Interviewer: The target is a winged helix-turn-helix transcriptional regulator from a Chloroflexota bacterium, possibly just one domain of it.

Target sequence: MDEVVRAGDLEIDLGRRLVRRRGEVIPLSRTEWLLLQYLAANAGKVMGTAEVLRAVWGPEYEDDIQHLRVWISRLRRKLAAGQGESPGVIKTMQGVGYMLDAEAPAGDR

Starting nanobody, numbered sequentially along the chain: QVQLVESGGGLVQAGGSLRLSCAASGSVFGDDSRGWYRQAPGKQRELVAAIAIDDLIKYADSVKGRFTLSRDNAKNTVYLQMNSLKPEDTAVYYCNVWLGREYWGQGTQVTVSS

This is the structural model for those sequences.
């Protein structure tokens, strides 16, 4: 059974490689999906900038901090309906990295 | 499994050009991250050029302006165009692919005579 990670009103289906809001698929590019997938697989943990870059882009890119910032911004925009809105689910830990702020596995509801 | 086939190495006079190719087959996606590295005798293996999944390209400072990395996703191949070659470019050139771990080719010799 593939894991579904819930963050805010998003359902991130790691097995089907889809993210939905209230049942509706949010289309992501391959790079955006791989970035979200990495954060979701590590939901609740602060993933260091170099660590994220290495995992998604490869070892030669681990120092490209601004490149990651650009892609995080693009991903936030798609998940939150626009630039400048608070996305809520992807947190920046200044000088350290990023975290998907996901709820604990649903034991109710 | 990933298979990498390198070609295009050889002997060339200083100032000349070579084009290296690295064809990938097996469990690859065509737009994954790839690179060229080189190792001269007595030196550590060093990055020459890399292209990421989103086409972000990096070059070693020593080759900027002379080498050009490109990819042809239809042929599942990356190319390294090497112009204005210098004797210090002499090395074994290795192709790699990043798919959660590194996969390496066997290498192709490039020799630049003065």
């Amino acid at each position: 059974m593939d894991e579904v990670v819930r963050a805010g009103d998003l359902e991130i289906d790691l097995g089907r490689r889809l993210v939905r809001r209230r049942g509706e698929v949010i289309p992501l590019s391959r790079t955006e999906w791989l970035l979200l997938q990495y954060l979701a697989a590590n939901a609740g943990k602060v993933m260091g900038t170099a660590e994220v870059l290495r995992a998604v882009w490869g070892p030669e890119y681990e120092d490209d901090i601004q490149h990651l910032r650009v892609w995080i911004s693009r991903l936030r925009r798609k998940l939150a309906a626009g630039q400048g809105e608070s996305p809520g689910v992807i947190k920046t830990m200044q000088g350290v990295g990023y975290m998907l702020d996901a709820e604990a596995p649903a034991g109710d509801r | 499994q990933v298979q990498l086939v390198e070609s295009g190495g050889g002997l060339v006079q200083a100032g000349g050009s070579l084009r290296l190719s690295c064809a990938a087959s097996g469990s690859v996606f065509g737009d994954d991250s790839r690179g060229w590295y080189r190792q001269a005798p007595g030196k550590q293996r060093e990055l020459v050029a890399a292209i990421a999944i989103d086409d972000l390209i990096k070059y070693a400072d020593s080759v900027k302006g002379r080498f050009t990395l490109s990819r042809d996703n239809a042929k599942n191949t990356v190319y390294l165009q090497m112009n204005s070659l210098k004797p210090e470019d002499t090395a074994v050139y290795y192709c790699n692919v990043w798919l959660g771990r590194e996969y390496w080719g066997q290498g192709t010799q490039v020799t630049v005579s003065s």

All structures and binding outcomes here are computed, not measured.

What happens with the nanobody edit tryptophan 98 to glutamate?

Designer: It is predicted to impair binding severely. In the starting design, this CDR3 tryptophan rests against Gly58 and Pro59 in a target loop. The variant has no reliable pose, so I can only infer that a smaller, charged side chain cannot replace the broad ring.

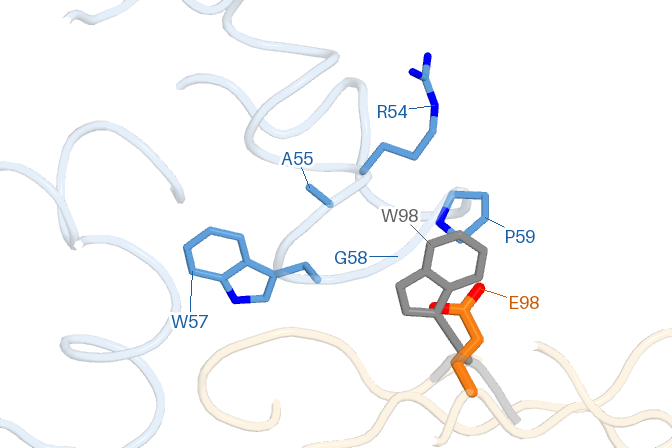
Tryptophan 98 to glutamate, overlaid on the earlier pose near the target's Gly58 and Pro59, with the old side chain gray, the new one orange and target residues blue. In every panel, a dashed line is a polar contact in that particular model; the text follows the consensus of the predictions, so the two can differ.

Interviewer: And aspartate 54 to histidine, in CDR2?

Designer: That too is predicted to impair binding greatly. The aspartate hydrogen-bonds to the target's Trp57, His67 and Trp71 and lies against both tryptophans. Their ring NH groups suit a compact acceptor such as a carboxylate. Histidine probably cannot match that geometry, though the variant's placement is too uncertain to tell.

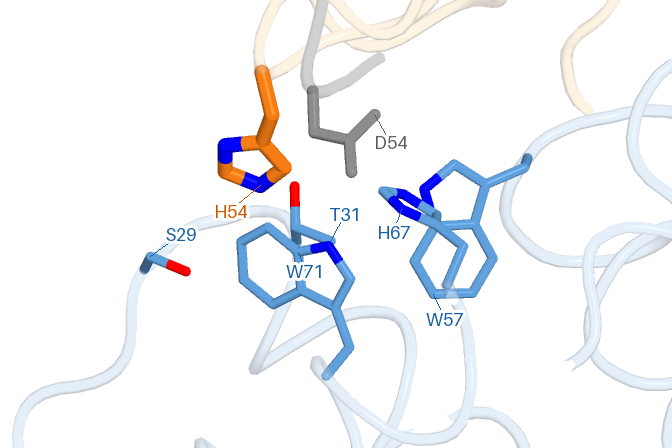
Aspartate 54 to histidine, overlaid on the earlier pose by the target's Trp57, His67 and Trp71.

Interviewer: What about leucine 56 to asparagine, in the same loop?

Designer: The edit is predicted to impair binding. Like leucine, asparagine touches the target's Tyr61 and His67 and makes a backbone hydrogen bond to Tyr61, but an amide may suit those rings less well. Elsewhere, the binder loses hydrogen bonds from Ile51 to Tyr61 and from Lys58 to the target's Glu60 backbone, while its Glu102 comes near the like-charged Glu60.

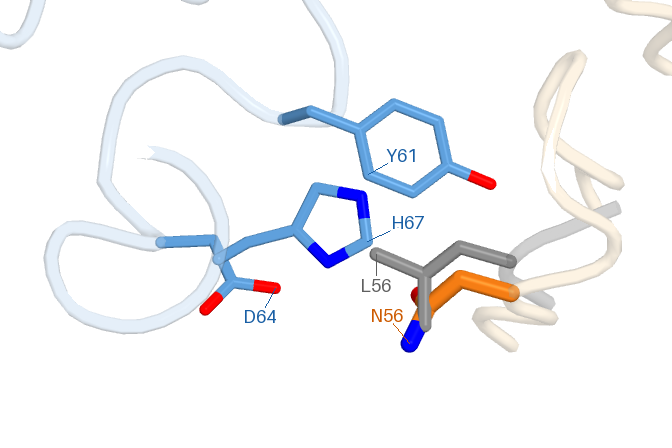
Leucine 56 to asparagine, with the target's Tyr61, Asp64 and His67.

Interviewer: How does alanine 52 to phenylalanine fare?

Designer: It is predicted to impair binding badly. This CDR2 alanine nestles against the target's Trp57 and Tyr61, with its backbone hydrogen-bonded to Tyr61. No dependable pose emerges with phenylalanine, and my inference is that there is no room for another ring.

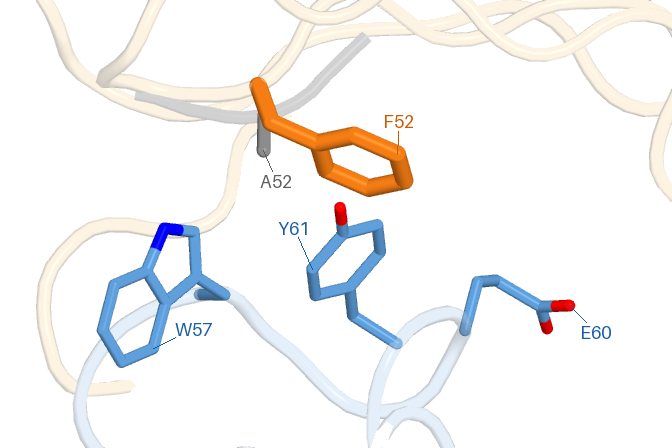
Alanine 52 to phenylalanine, with the target's Trp57, Glu60 and Tyr61.

Interviewer: Next door, isoleucine 51 to proline?

Designer: Here the change is predicted to impair binding sharply. The binder's Ile51 contributes through a backbone hydrogen bond to the target's Tyr61. Proline lacks a backbone NH and restricts the chain's shape, so it could disturb this stretch, although the modelled complex is too doubtful to confirm that.

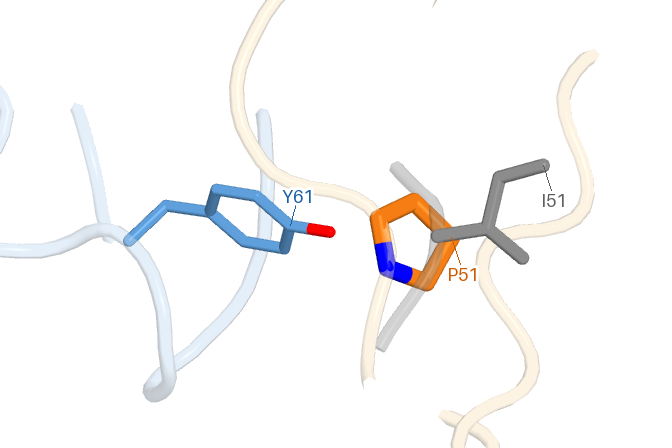
Isoleucine 51 to proline, overlaid on the earlier pose beside the target's Tyr61.

Interviewer: What does tryptophan 98 to aspartate do?

Designer: Like glutamate, it is predicted to impair binding severely, and it leaves no credible pose. Aspartate is shorter still, with little surface to lay over the target's Gly58 and Pro59. Either the lost ring or the added charge could be responsible.

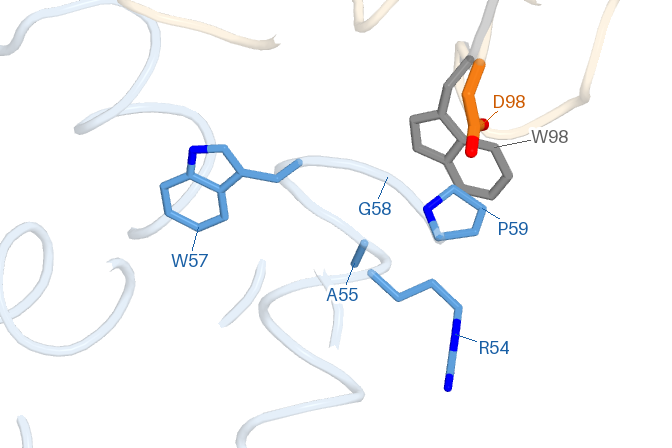
Tryptophan 98 to aspartate, overlaid on the earlier pose near the target's Arg54, Gly58 and Pro59.

Interviewer: And aspartate 54 to threonine?

Designer: This variant is predicted to impair binding heavily, with no trustworthy placement. Threonine is small and polar, but its neutral hydroxyl presumably cannot reproduce the carboxylate's bonds to the target's Trp57, His67 and Trp71. Histidine's bulk is therefore unlikely to be the whole story here.

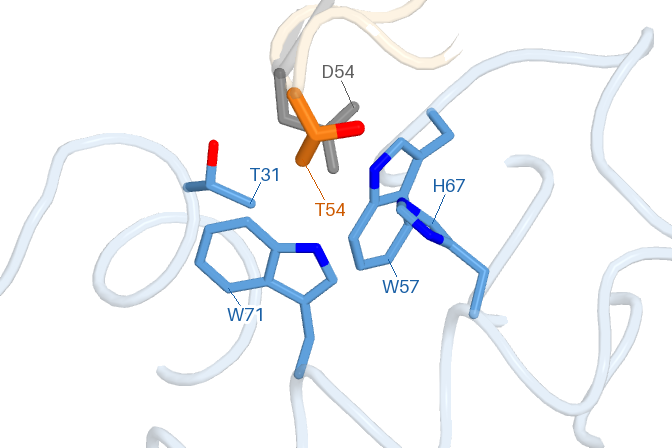
Aspartate 54 to threonine, overlaid on the earlier pose by the target's Trp57, His67 and Trp71.

Interviewer: What comes of isoleucine 53 to proline?

Designer: It is predicted to impair binding. This CDR2 isoleucine leans on Arg30 and Leu34 in a target helix, whereas proline touches the target's Trp57 instead. The binder's Asp54 stops resting on Trp57, and its Glu102 again approaches the target's Glu60. Losing the nonpolar contact with the helix is a plausible cause. The starting design remains the incumbent, meaning the best so far.

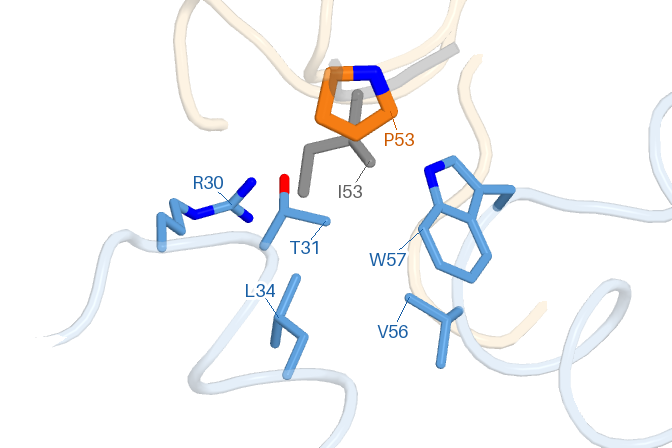
Isoleucine 53 to proline, with the target's Arg30, Leu34 and Trp57.

Interviewer: Over in CDR1, what about aspartate 31 to tryptophan?

Designer: Predicted binding is about unchanged. Aspartate lies against the target's Arg30 and forms a salt bridge with it, while tryptophan keeps only the packing. Either the bridge is worth little or a ring against arginine makes up for it. The edit is not carried forward.

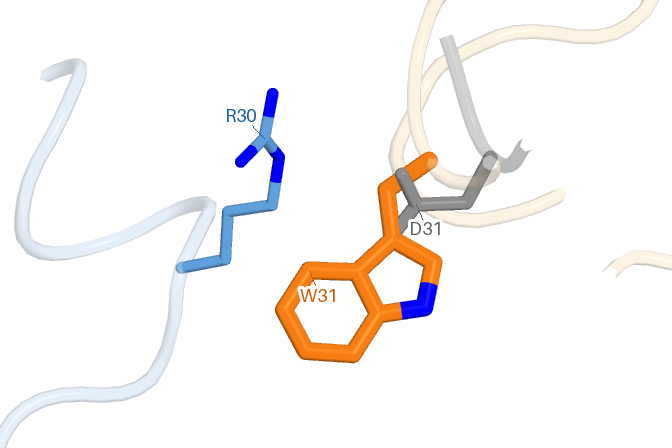
Aspartate 31 to tryptophan, beside the target's Arg30.

Interviewer: And alanine 52 to serine?

Designer: That is predicted to improve binding, and the variant becomes the incumbent. Serine keeps alanine's fit against the target's Trp57 and Tyr61, along with the backbone bond to Tyr61. It is small enough for the site, but the contacts do not explain the gain. The one new feature looks unfavorable: the binder's Glu102 sits near the target's Glu60.

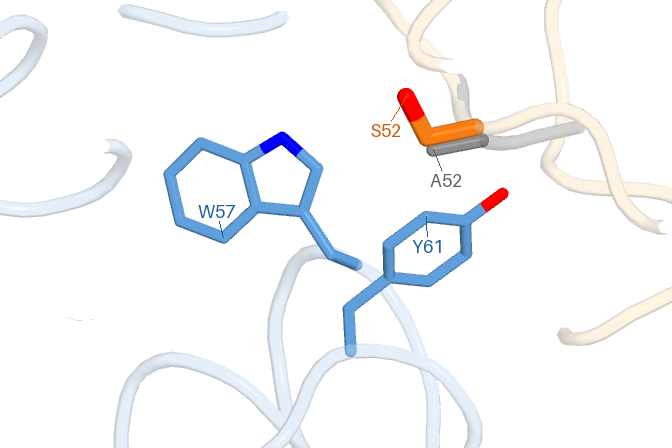
Alanine 52 to serine, with the target's Trp57 and Tyr61.

Interviewer: With Ser52 in place, what does glutamate 102 to tyrosine do?

Designer: It is predicted to improve binding further. The CDR3 glutamate touches the target's Pro59 but puts a negative charge near Glu60. Tyrosine removes that charge, lies against both residues and hydrogen-bonds to Glu60. Relief of repulsion, fuller packing and the new bond could each contribute. The incumbent now carries Ser52 and Tyr102.

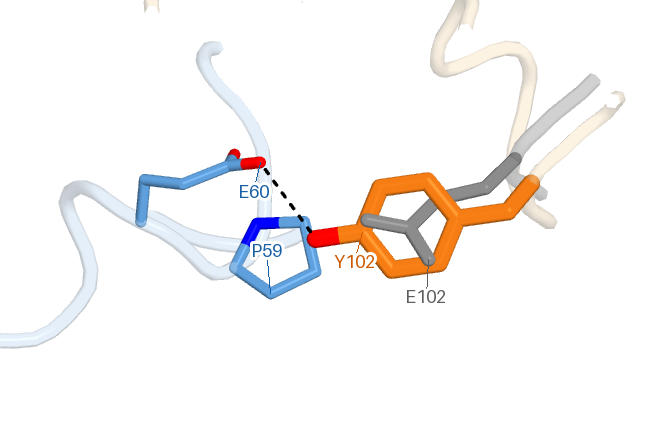
Glutamate 102 to tyrosine, with the target's Pro59 and Glu60.

Interviewer: How about serine 52 to asparagine?

Designer: The edit is predicted to impair binding. Asparagine keeps serine's contacts with the target's Trp57 and Tyr61, but its neighbors rearrange. The binder's Asp54 gains a hydrogen bond to the target's Thr31 and packing on His67, while its Ile53 loses Thr31 and its Leu56 loses His67. Together with phenylalanine, this suggests that anything much larger than serine crowds the site.

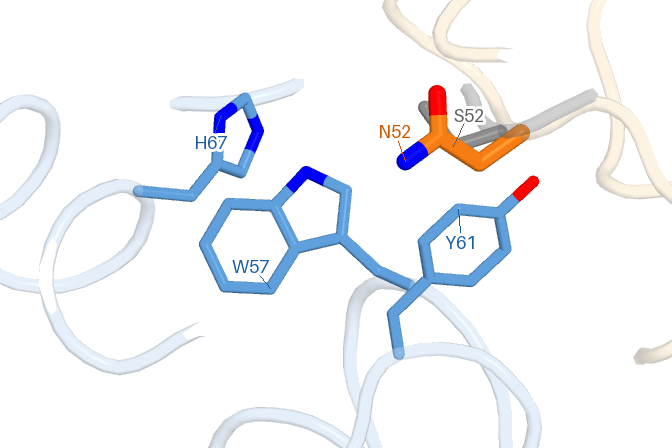
Serine 52 to asparagine, with the target's Trp57, Tyr61 and His67.

Interviewer: What happens with tryptophan 98 to valine?

Designer: Valine is predicted to impair binding drastically. In the incumbent, the tryptophan covers the target's Arg54, Gly58 and Pro59 and hydrogen-bonds to the Arg54 backbone. The variant has no convincing pose. Since a neutral residue fares poorly just as the acids do, the missing indole ring is the likeliest common cause.

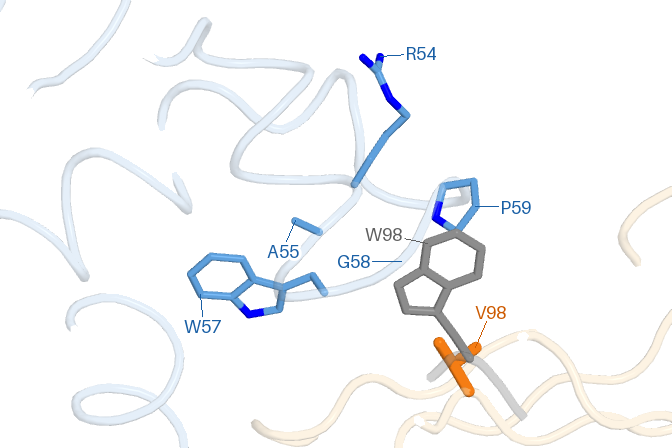
Tryptophan 98 to valine, with the target's Arg54, Gly58 and Pro59.

Interviewer: And aspartate 54 to tyrosine?

Designer: It is predicted to impair binding greatly, again without a reliable pose. The incumbent's aspartate still bonds to the target's Trp57, His67 and Trp71. Tyrosine, histidine and threonine can all form hydrogen bonds, so I infer that this site wants the carboxylate's particular shape and charge.

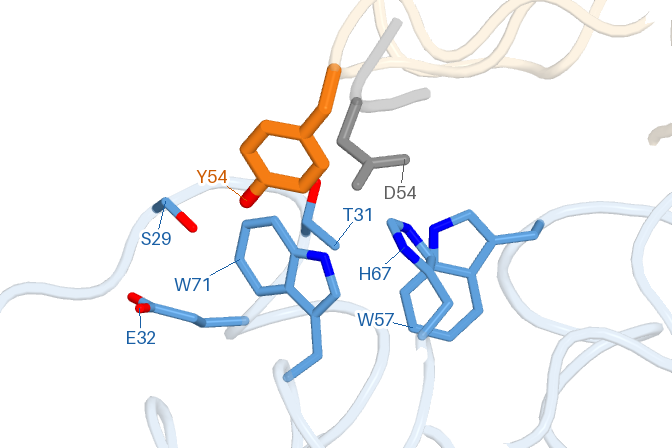
Aspartate 54 to tyrosine, overlaid on the earlier pose by the target's Trp57, His67 and Trp71.

Interviewer: What about tyrosine 102 to phenylalanine?

Designer: Binding is predicted to stay much the same. Phenylalanine still lies against the target's Pro59 and Glu60 but has no hydroxyl to bond with Glu60. That hydrogen bond therefore seems to add little. The incumbent keeps tyrosine.

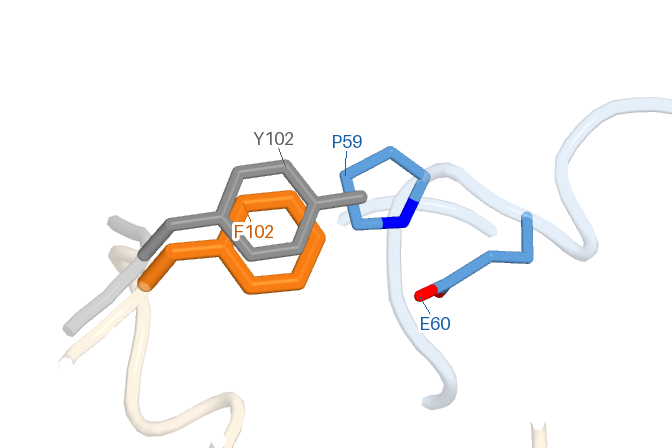
Tyrosine 102 to phenylalanine, with the target's Pro59 and Glu60.

Interviewer: And tyrosine 102 to methionine?

Designer: This also leaves predicted binding about level, and tyrosine stays. Methionine touches only the target's Pro59, giving up both the packing and the bond with Glu60. With three uncharged residues performing alike, the earlier gain probably comes mostly from removing glutamate's charge.

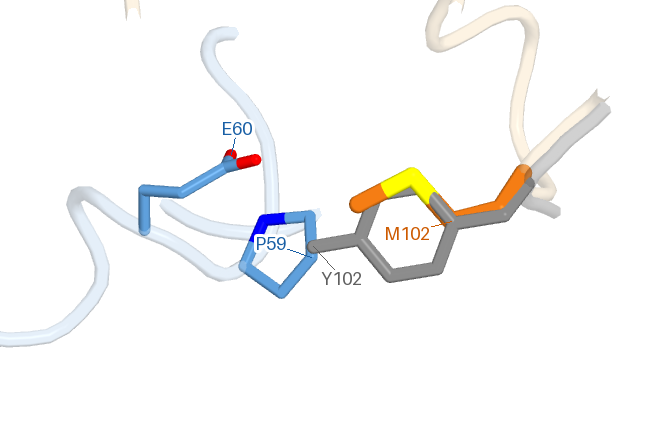
Tyrosine 102 to methionine, with the target's Pro59 and Glu60.

Interviewer: How does the binder's isoleucine 57 to leucine fare?

Designer: No real change in binding is predicted. This CDR2 isoleucine only grazes the target's Tyr61, and leucine makes no consistent contact. A conservative swap at the margin has little to gain or lose, and it is not kept.

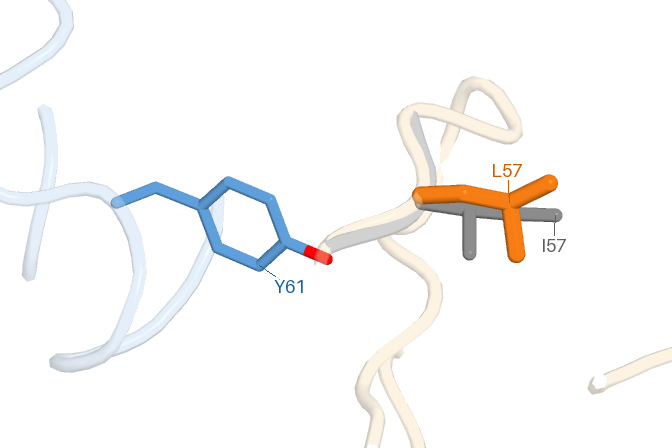
Isoleucine 57 to leucine, near the target's Tyr61.

Interviewer: What does isoleucine 53 to tyrosine do?

Designer: It is predicted to impair binding substantially. The incumbent's isoleucine rests on the target's Arg30, Thr31 and Leu34. Tyrosine keeps Thr31 and Leu34 and reaches Val56 and Trp57, but loses Arg30. The binder's Asp54 gains packing on Trp57, yet its Phe29 loses Arg30 and its Trp98 no longer rests on the target's Arg54. The larger ring may shift the whole nanobody. As with proline, contact with Trp57 replaces contact with Arg30, apparently a poor trade.

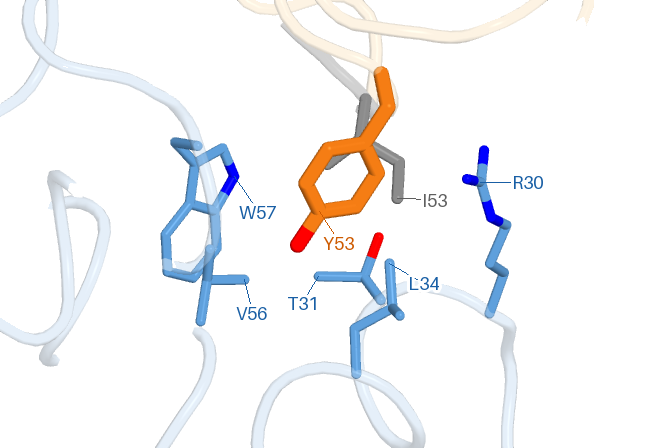
Isoleucine 53 to tyrosine, with the target's Arg30, Thr31, Leu34, Val56 and Trp57.

Interviewer: Which design comes out best overall?

Designer: The one combining alanine 52 to serine with glutamate 102 to tyrosine. It is predicted to bind far better than the start, with a confidently modelled interface.

Final sequence: QVQLVESGGGLVQAGGSLRLSCAASGSVFGDDSRGWYRQAPGKQRELVAAISIDDLIKYADSVKGRFTLSRDNAKNTVYLQMNSLKPEDTAVYYCNVWLGRYYWGQGTQVTVSS

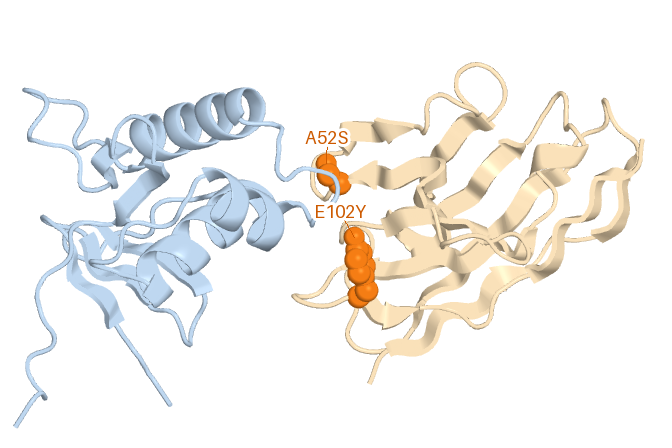
The final complex, with the target pale blue, the binder pale orange and the side chains that differ from the start as orange spheres.

Interviewer: So what does this target want from a binder?

Designer: The predictions favor two anchors on the nanobody: Asp54, offering a carboxylate to the target's Trp57, His67 and Trp71, and Trp98, spreading a broad ring over its Arg54, Gly58 and Pro59. Every replacement tried at either position is predicted to impair binding severely.

In CDR2, they favor a small residue at 52, serine above alanine, with isoleucine at 53 against the target's Arg30 helix and leucine at 56 against its Tyr61 and His67. The binder's backbone at 50, 51, 52 and 56 hydrogen-bonds to Tyr61 and seems worth preserving. At 102 they favor an uncharged side chain, whether tyrosine, phenylalanine or methionine. Binder positions 31 and 57 tolerate the swaps tried.

Other modelled contacts go untested by edits: the binder's Phe29 and Asp32 with the target's Arg30, Ser33 with the Trp57 backbone, Tyr37 and Leu47 with Glu60, and Lys58 with Glu60, Tyr61 and Asp64.

The predictions argue against bulk at binder positions 52 and 53, proline at 51 or 53, asparagine at 56, and a negative charge at 102 beside the target's Glu60.